The binder covers a surface of ribosome-binding factor A that combines a C-terminal helix, whose hydrophobic face is edged with charges, with the N-terminal tail, a charged helix and a short stretch of strand. The binder is a 64-residue miniprotein with two helices joined by a loop.

Target: MKSNINVLRREEQIKNLLAQIITYDLNNANIIEPTVVDCKLSNDLSHVKVYLTFAQNSTKGLEAINNAKGYIRKQVARNLDWRKVPELNFELDEVSKEALRIDKILHNIKENN

Starting binder: DLEYVKRELKKQEKKFKRKMKRNARLLAKSGMVSKEQIKRYVEYKIRRFEIDSLRFLEELEAAQ

All structures and outcomes here come from prediction, with each comparison settled by a model and none by experiment. Mutations are always in the binder and are made on the working design, the best so far.

## Round 1: K10D, Y44H

Binder K10, in helix 1, has no stable contact, while Y44, in helix 2, rests on target V95, S96 and A99. The variant outperforms the start in silico and becomes the working design. D10 packs against target M1 and hydrogen-bonds to its backbone, and H44 retains V95 and A99. Securing the tail may help, though neither mutation is tested alone.

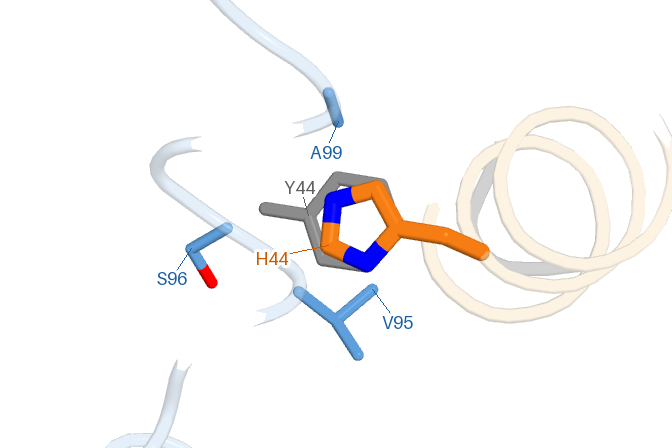
Y44H beside target V95, S96 and A99, with the old side chain gray, the new one orange and target residues blue. The close-ups each come from a single predicted structure, whose polar contacts are dashed; the text counts only contacts that most of the models share.

## Round 2: L26W, Y41M

Binder L26 touches target L106 and K110; Y41 covers target A99, I102 and D103, hydrogen-bonding to the last. In silico, the pair underperforms badly. W26 keeps the same partners, but M41 loses D103. The missing hydroxyl is a plausible cause, as is tryptophan's bulk.

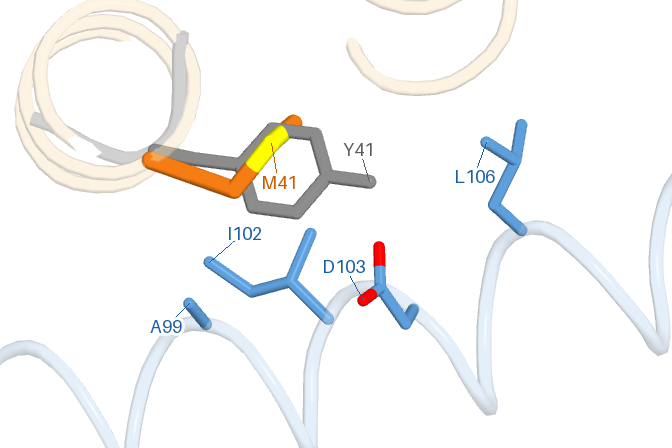
Y41M with target A99, I102, D103 and L106.

## Round 3: L27I, H44T

Binder L27 lies against target I102 and L106, and H44 against V95 and A99. This variant underperforms in silico. I27 keeps its partners, T44 loses A99, and other binder residues release target I105, I109 and K110. Beta-branched side chains may fit these helical positions less well.

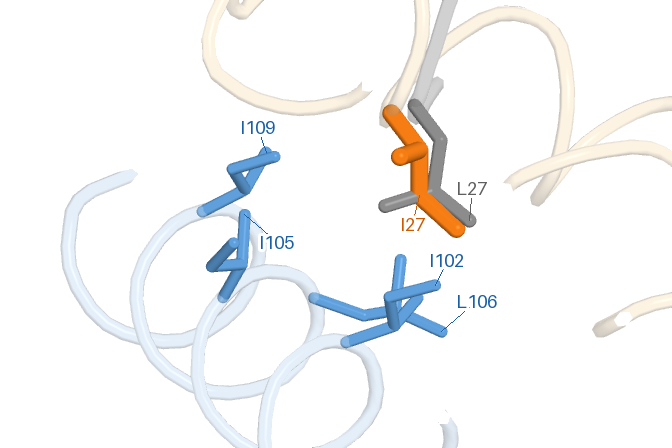
L27I among target I102, I105, L106 and I109.

## Round 4: R47W, I51E

In helix 2, R47 forms salt bridges with target E11 and D38, hydrogen-bonds to the C39 backbone and touches K40. Binder I51 only grazes D38. The result underperforms by a wide margin in silico. W47 packs against D38 and K40 without the polar bonds, and E51 sits near the acidic E11 and E12. Lost pairing and added repulsion probably outweigh a new bridge from binder R48 to D38.

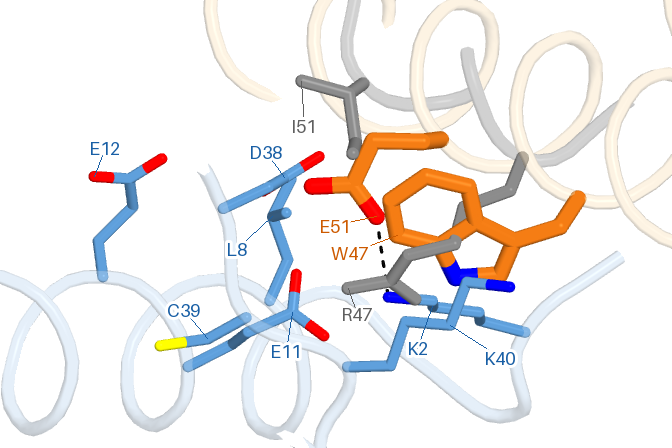
R47W and I51E near target E11, E12, D38, C39 and K40.

## Round 5: K35P, E50Q, R55Y

Binder K35 has no lasting contact, E50 touches target K2, and R55 pairs with target E12 while lying near K15. Together the mutations outperform the working design in silico and are kept. Q50 merely brushes target L8, and neither P35 nor Y55 holds a partner. Relief of repulsion from K15 may contribute, but the contacts explain little.

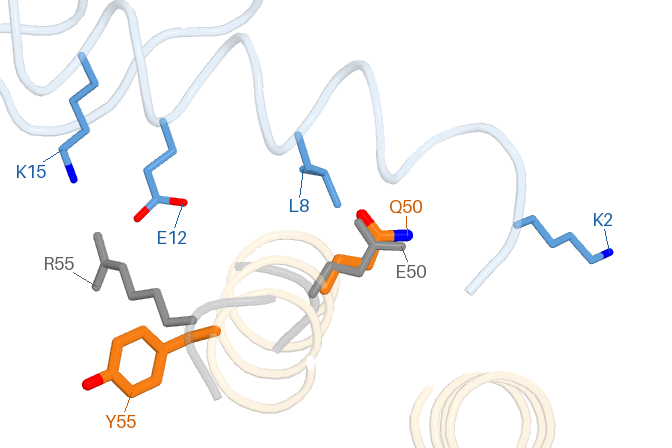
E50Q and R55Y with target K2, L8, E12 and K15.

## Round 6: L2I, Y4D

Binder L2 and Y4, early in helix 1, do not engage the target. The variant is roughly level in silico and is not adopted. The new residues find no partners either, which probably explains the tolerance.

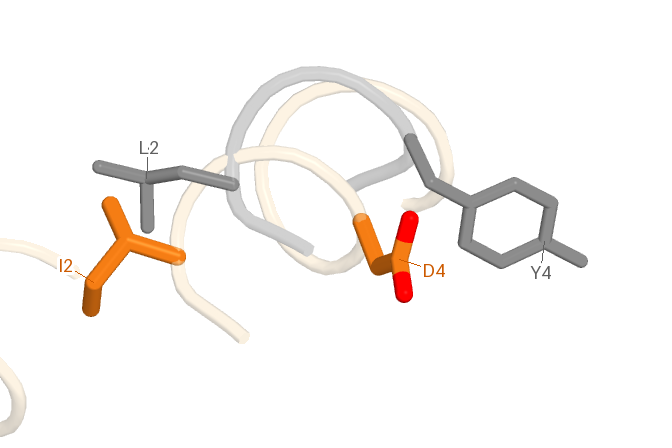
L2I and Y4D, with no target residue near enough to draw.

## Round 7: Y41N, L54E

Binder Y41 contacts target A99, I102 and D103, while L54 began against target I5, L8 and R9. The combination underperforms severely in silico. No reliable pose emerges, so the new contacts are unknown. Shortening one side chain and charging the other may undermine packing on both target helices.

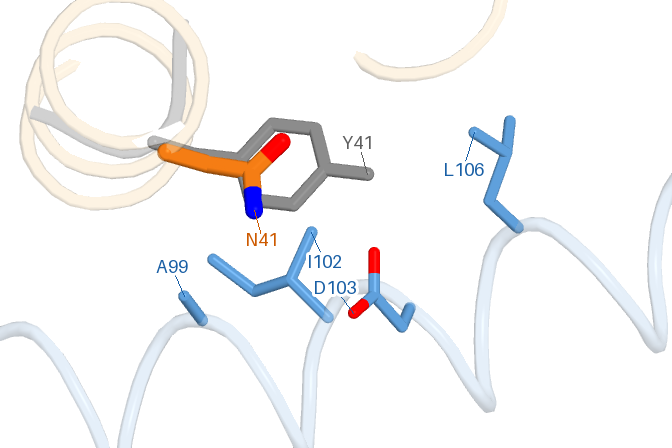
Y41N, overlaid on the earlier design's pose, with target A99, I102, D103 and L106.

## Round 8: L9M, N23V, Q37L

Binder L9 touches target M1, N23 touches L106 and hydrogen-bonds to K110, and Q37 hydrogen-bonds to E98. In silico these mutations greatly underperform. M9 stays on M1, V23 stays on L106, and L37 meets E98 and I102, but the hydrogen bonds vanish and nearby packing shifts. The charged border seems to prefer polar partners.

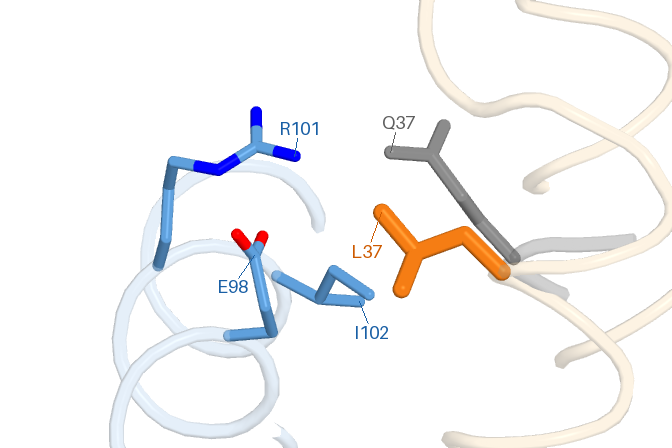
Q37L beside target E98, R101 and I102.

## Round 9: H44L, R47G

Binder H44 currently touches target V95, S96 and A99, and R47 links target E11 to the strand. Replacing both yields a design that underperforms heavily in silico. L44 retains only V95, and G47 has no partner. Losing arginine's network is a likely cause, and glycine may also loosen the helix.

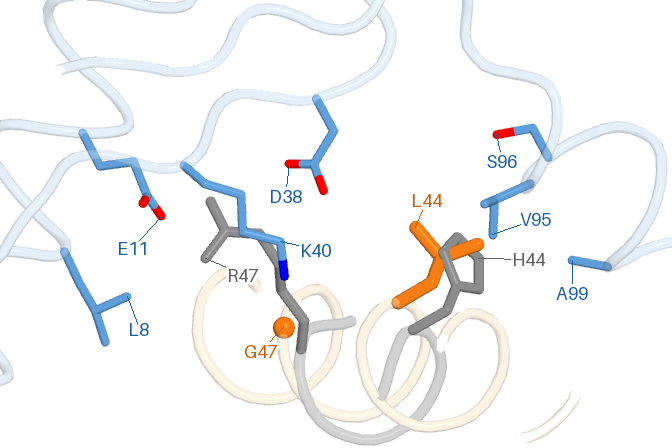
R47G and H44L with target E11, D38, K40, V95, S96 and A99.

## Round 10: R40H, R47I

Binder R40 forms a salt bridge with target E98, as R47 does with E11 and D38. The variant markedly underperforms in silico. Its placement is too uncertain to assign contacts, but neither replacement offers arginine's reach or dependable charge, which these acids probably favor.

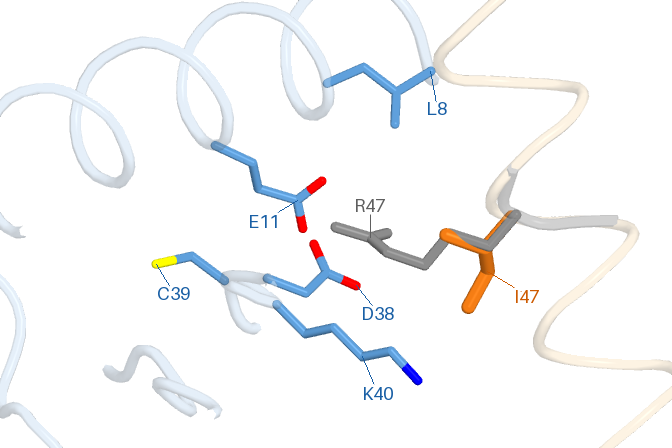
R47I, overlaid on the earlier design's pose, near target E11, D38, C39 and K40.

## Round 11: S30P, Q37R

Binder S30, at the end of helix 1, touches target I109, and Q37 hydrogen-bonds to target E98. This pair underperforms sharply in silico. P30 leaves I109, and R37 bridges to E98 while binder R40 loses that bridge. The binder's loop also sheds contacts with target I102 and I105. Proline may distort the turn, while arginine seems merely to displace a neighbor.

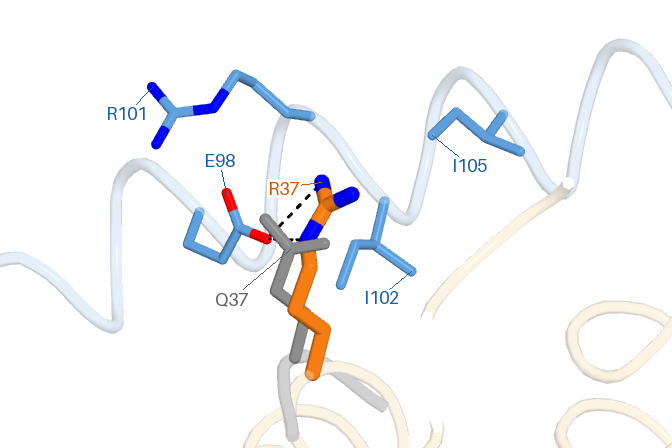
Q37R with target E98, R101, I102 and I105.

## Round 12: D1S, M32Q, V33L

Binder D1 has no partner; in the loop, M32 touches target I105, and V33 touches I102 and I105. The in silico result is a near tie, so the working design stands. S1 stays free, Q32 skims I105, and L33 keeps only I102. Close loop packing on I105 appears dispensable.

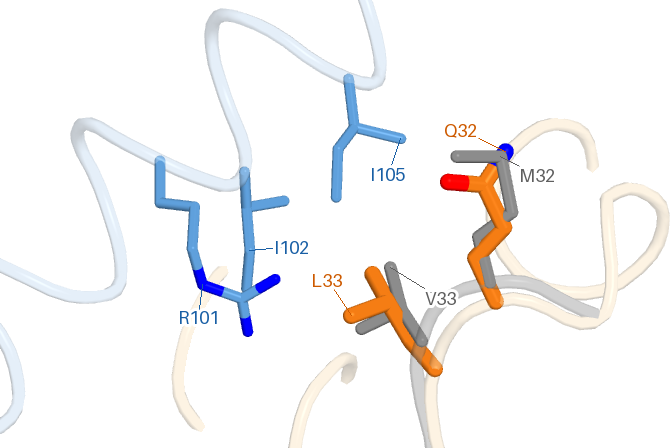
V33L and M32Q beside target R101, I102 and I105.

## Round 13: K6L, K19Y

Neither lysine, both in helix 1, makes a persistent contact. The variant outperforms in silico, and both mutations carry forward. L6 packs against target K2, Y19 hydrogen-bonds to target K110, and binder Q50 settles on L8. Extending the interface at either end may help, as may removing positive charge near target lysines.

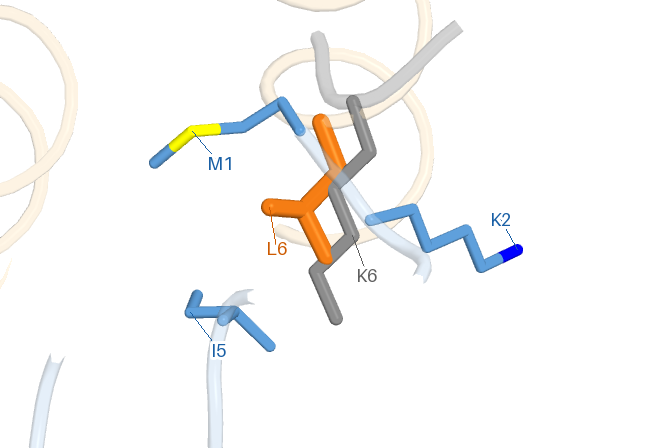
K6L near target M1, K2 and I5.

## Round 14: L6K, Q50W, Y55R

Binder L6 touches target K2, Q50 touches L8, and Y55 now packs against and hydrogen-bonds to E12. In silico, the trio underperforms by a large margin. K6 loses its contact, W50 only grazes target M1 and L8, and R55 again bridges to E12 near the like charge of K15. Poorer packing and renewed repulsion may both contribute.

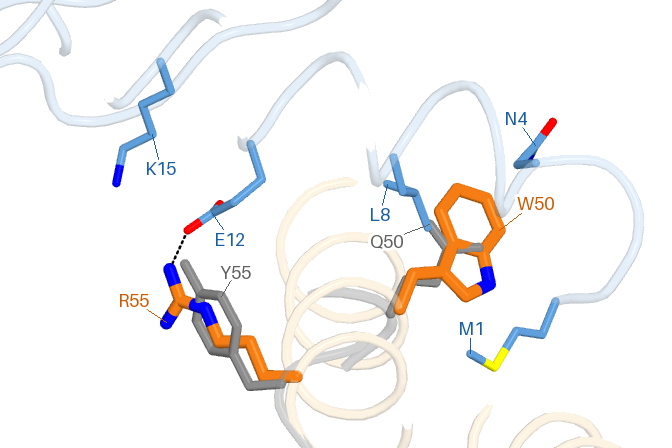
Y55R and Q50W with target M1, L8, E12 and K15.

## Round 15: D1S, E3P

Binder D1 is free of the target, while E3 forms a salt bridge with target K2. Performance in silico is essentially unchanged, and the mutations are set aside. Neither new residue makes a stable contact, suggesting that this peripheral bridge adds little.

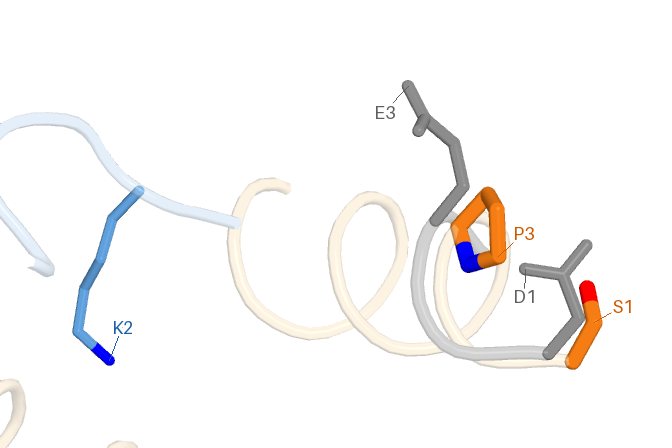
E3P and D1S beside target K2.

## Round 16: L6P, N23Y, E58W

Binder L6 rests on target K2, N23 engages L106 and K110, and E58 lightly touches R9. The variant underperforms in silico. W58 gains packing on target R9 and E12, but Y23 loses the K110 hydrogen bond and P6 leaves K2. Binder L9, D10 and E13 also lose contacts with M1, possibly because proline disturbs helix 1.

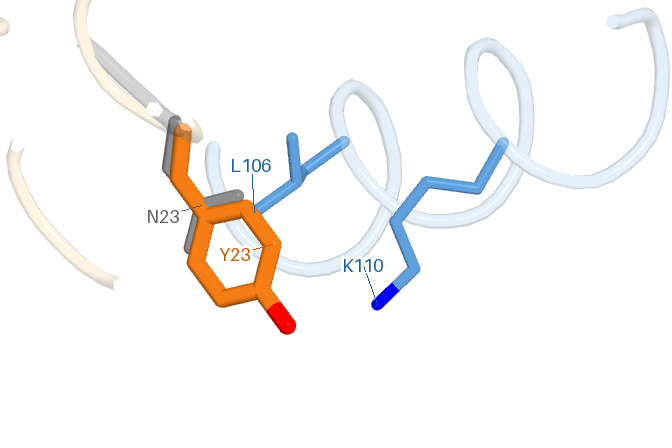
N23Y with target L106 and K110.

## What the target favors

The best design carries K6L, K10D, K19Y, K35P, Y44H, E50Q and R55Y. It far outperforms the start in silico, and its interface is confidently predicted.

Final binder: DLEYVLRELDKQEKKFKRYMKRNARLLAKSGMVSPEQIKRYVEHKIRRFQIDSLYFLEELEAAQ

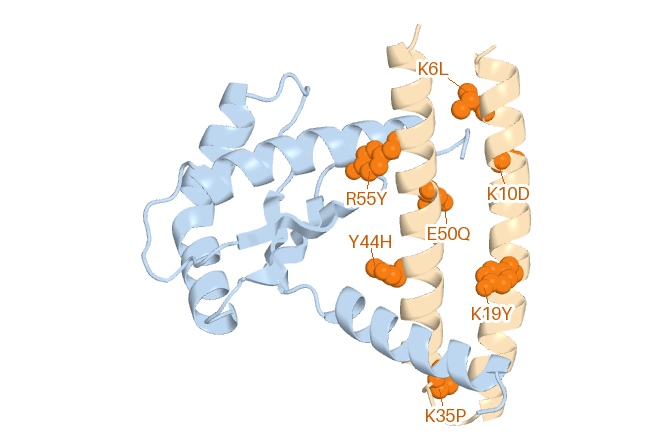
The final complex, with the target pale blue, the binder pale orange and side chains that differ from the start as orange spheres.

Because mutations come in groups, the role of each position is an inference. Along the target's C-terminal helix, the predictions favor leucines at binder positions 26 and 27 over the I102 and L106 patch, tyrosine at 41 to combine packing with a hydrogen bond to D103, and a ring such as histidine at 44. The charged border suits polar partners: binder Y19 and N23 for target K110, and binder Q37 and R40 for target E98.

Across the rest of the site, they favor arginine at 47 to join target E11, D38 and C39, and leucine at 54 against the N-terminal helix. Neutral Q50 and Y55 flank that leucine, while binder L6, L9, D10 and E13 hold the target's tail through packing and backbone hydrogen bonds.

The predictions disfavor variants that replace binder R47 or Y41, make the border hydrophobic, put an acid beside target E11 and E12, or introduce proline at binder position 6 or 30. Proline is tolerated at 3 and 35, and the binder's first few residues and connecting loop leave room for change.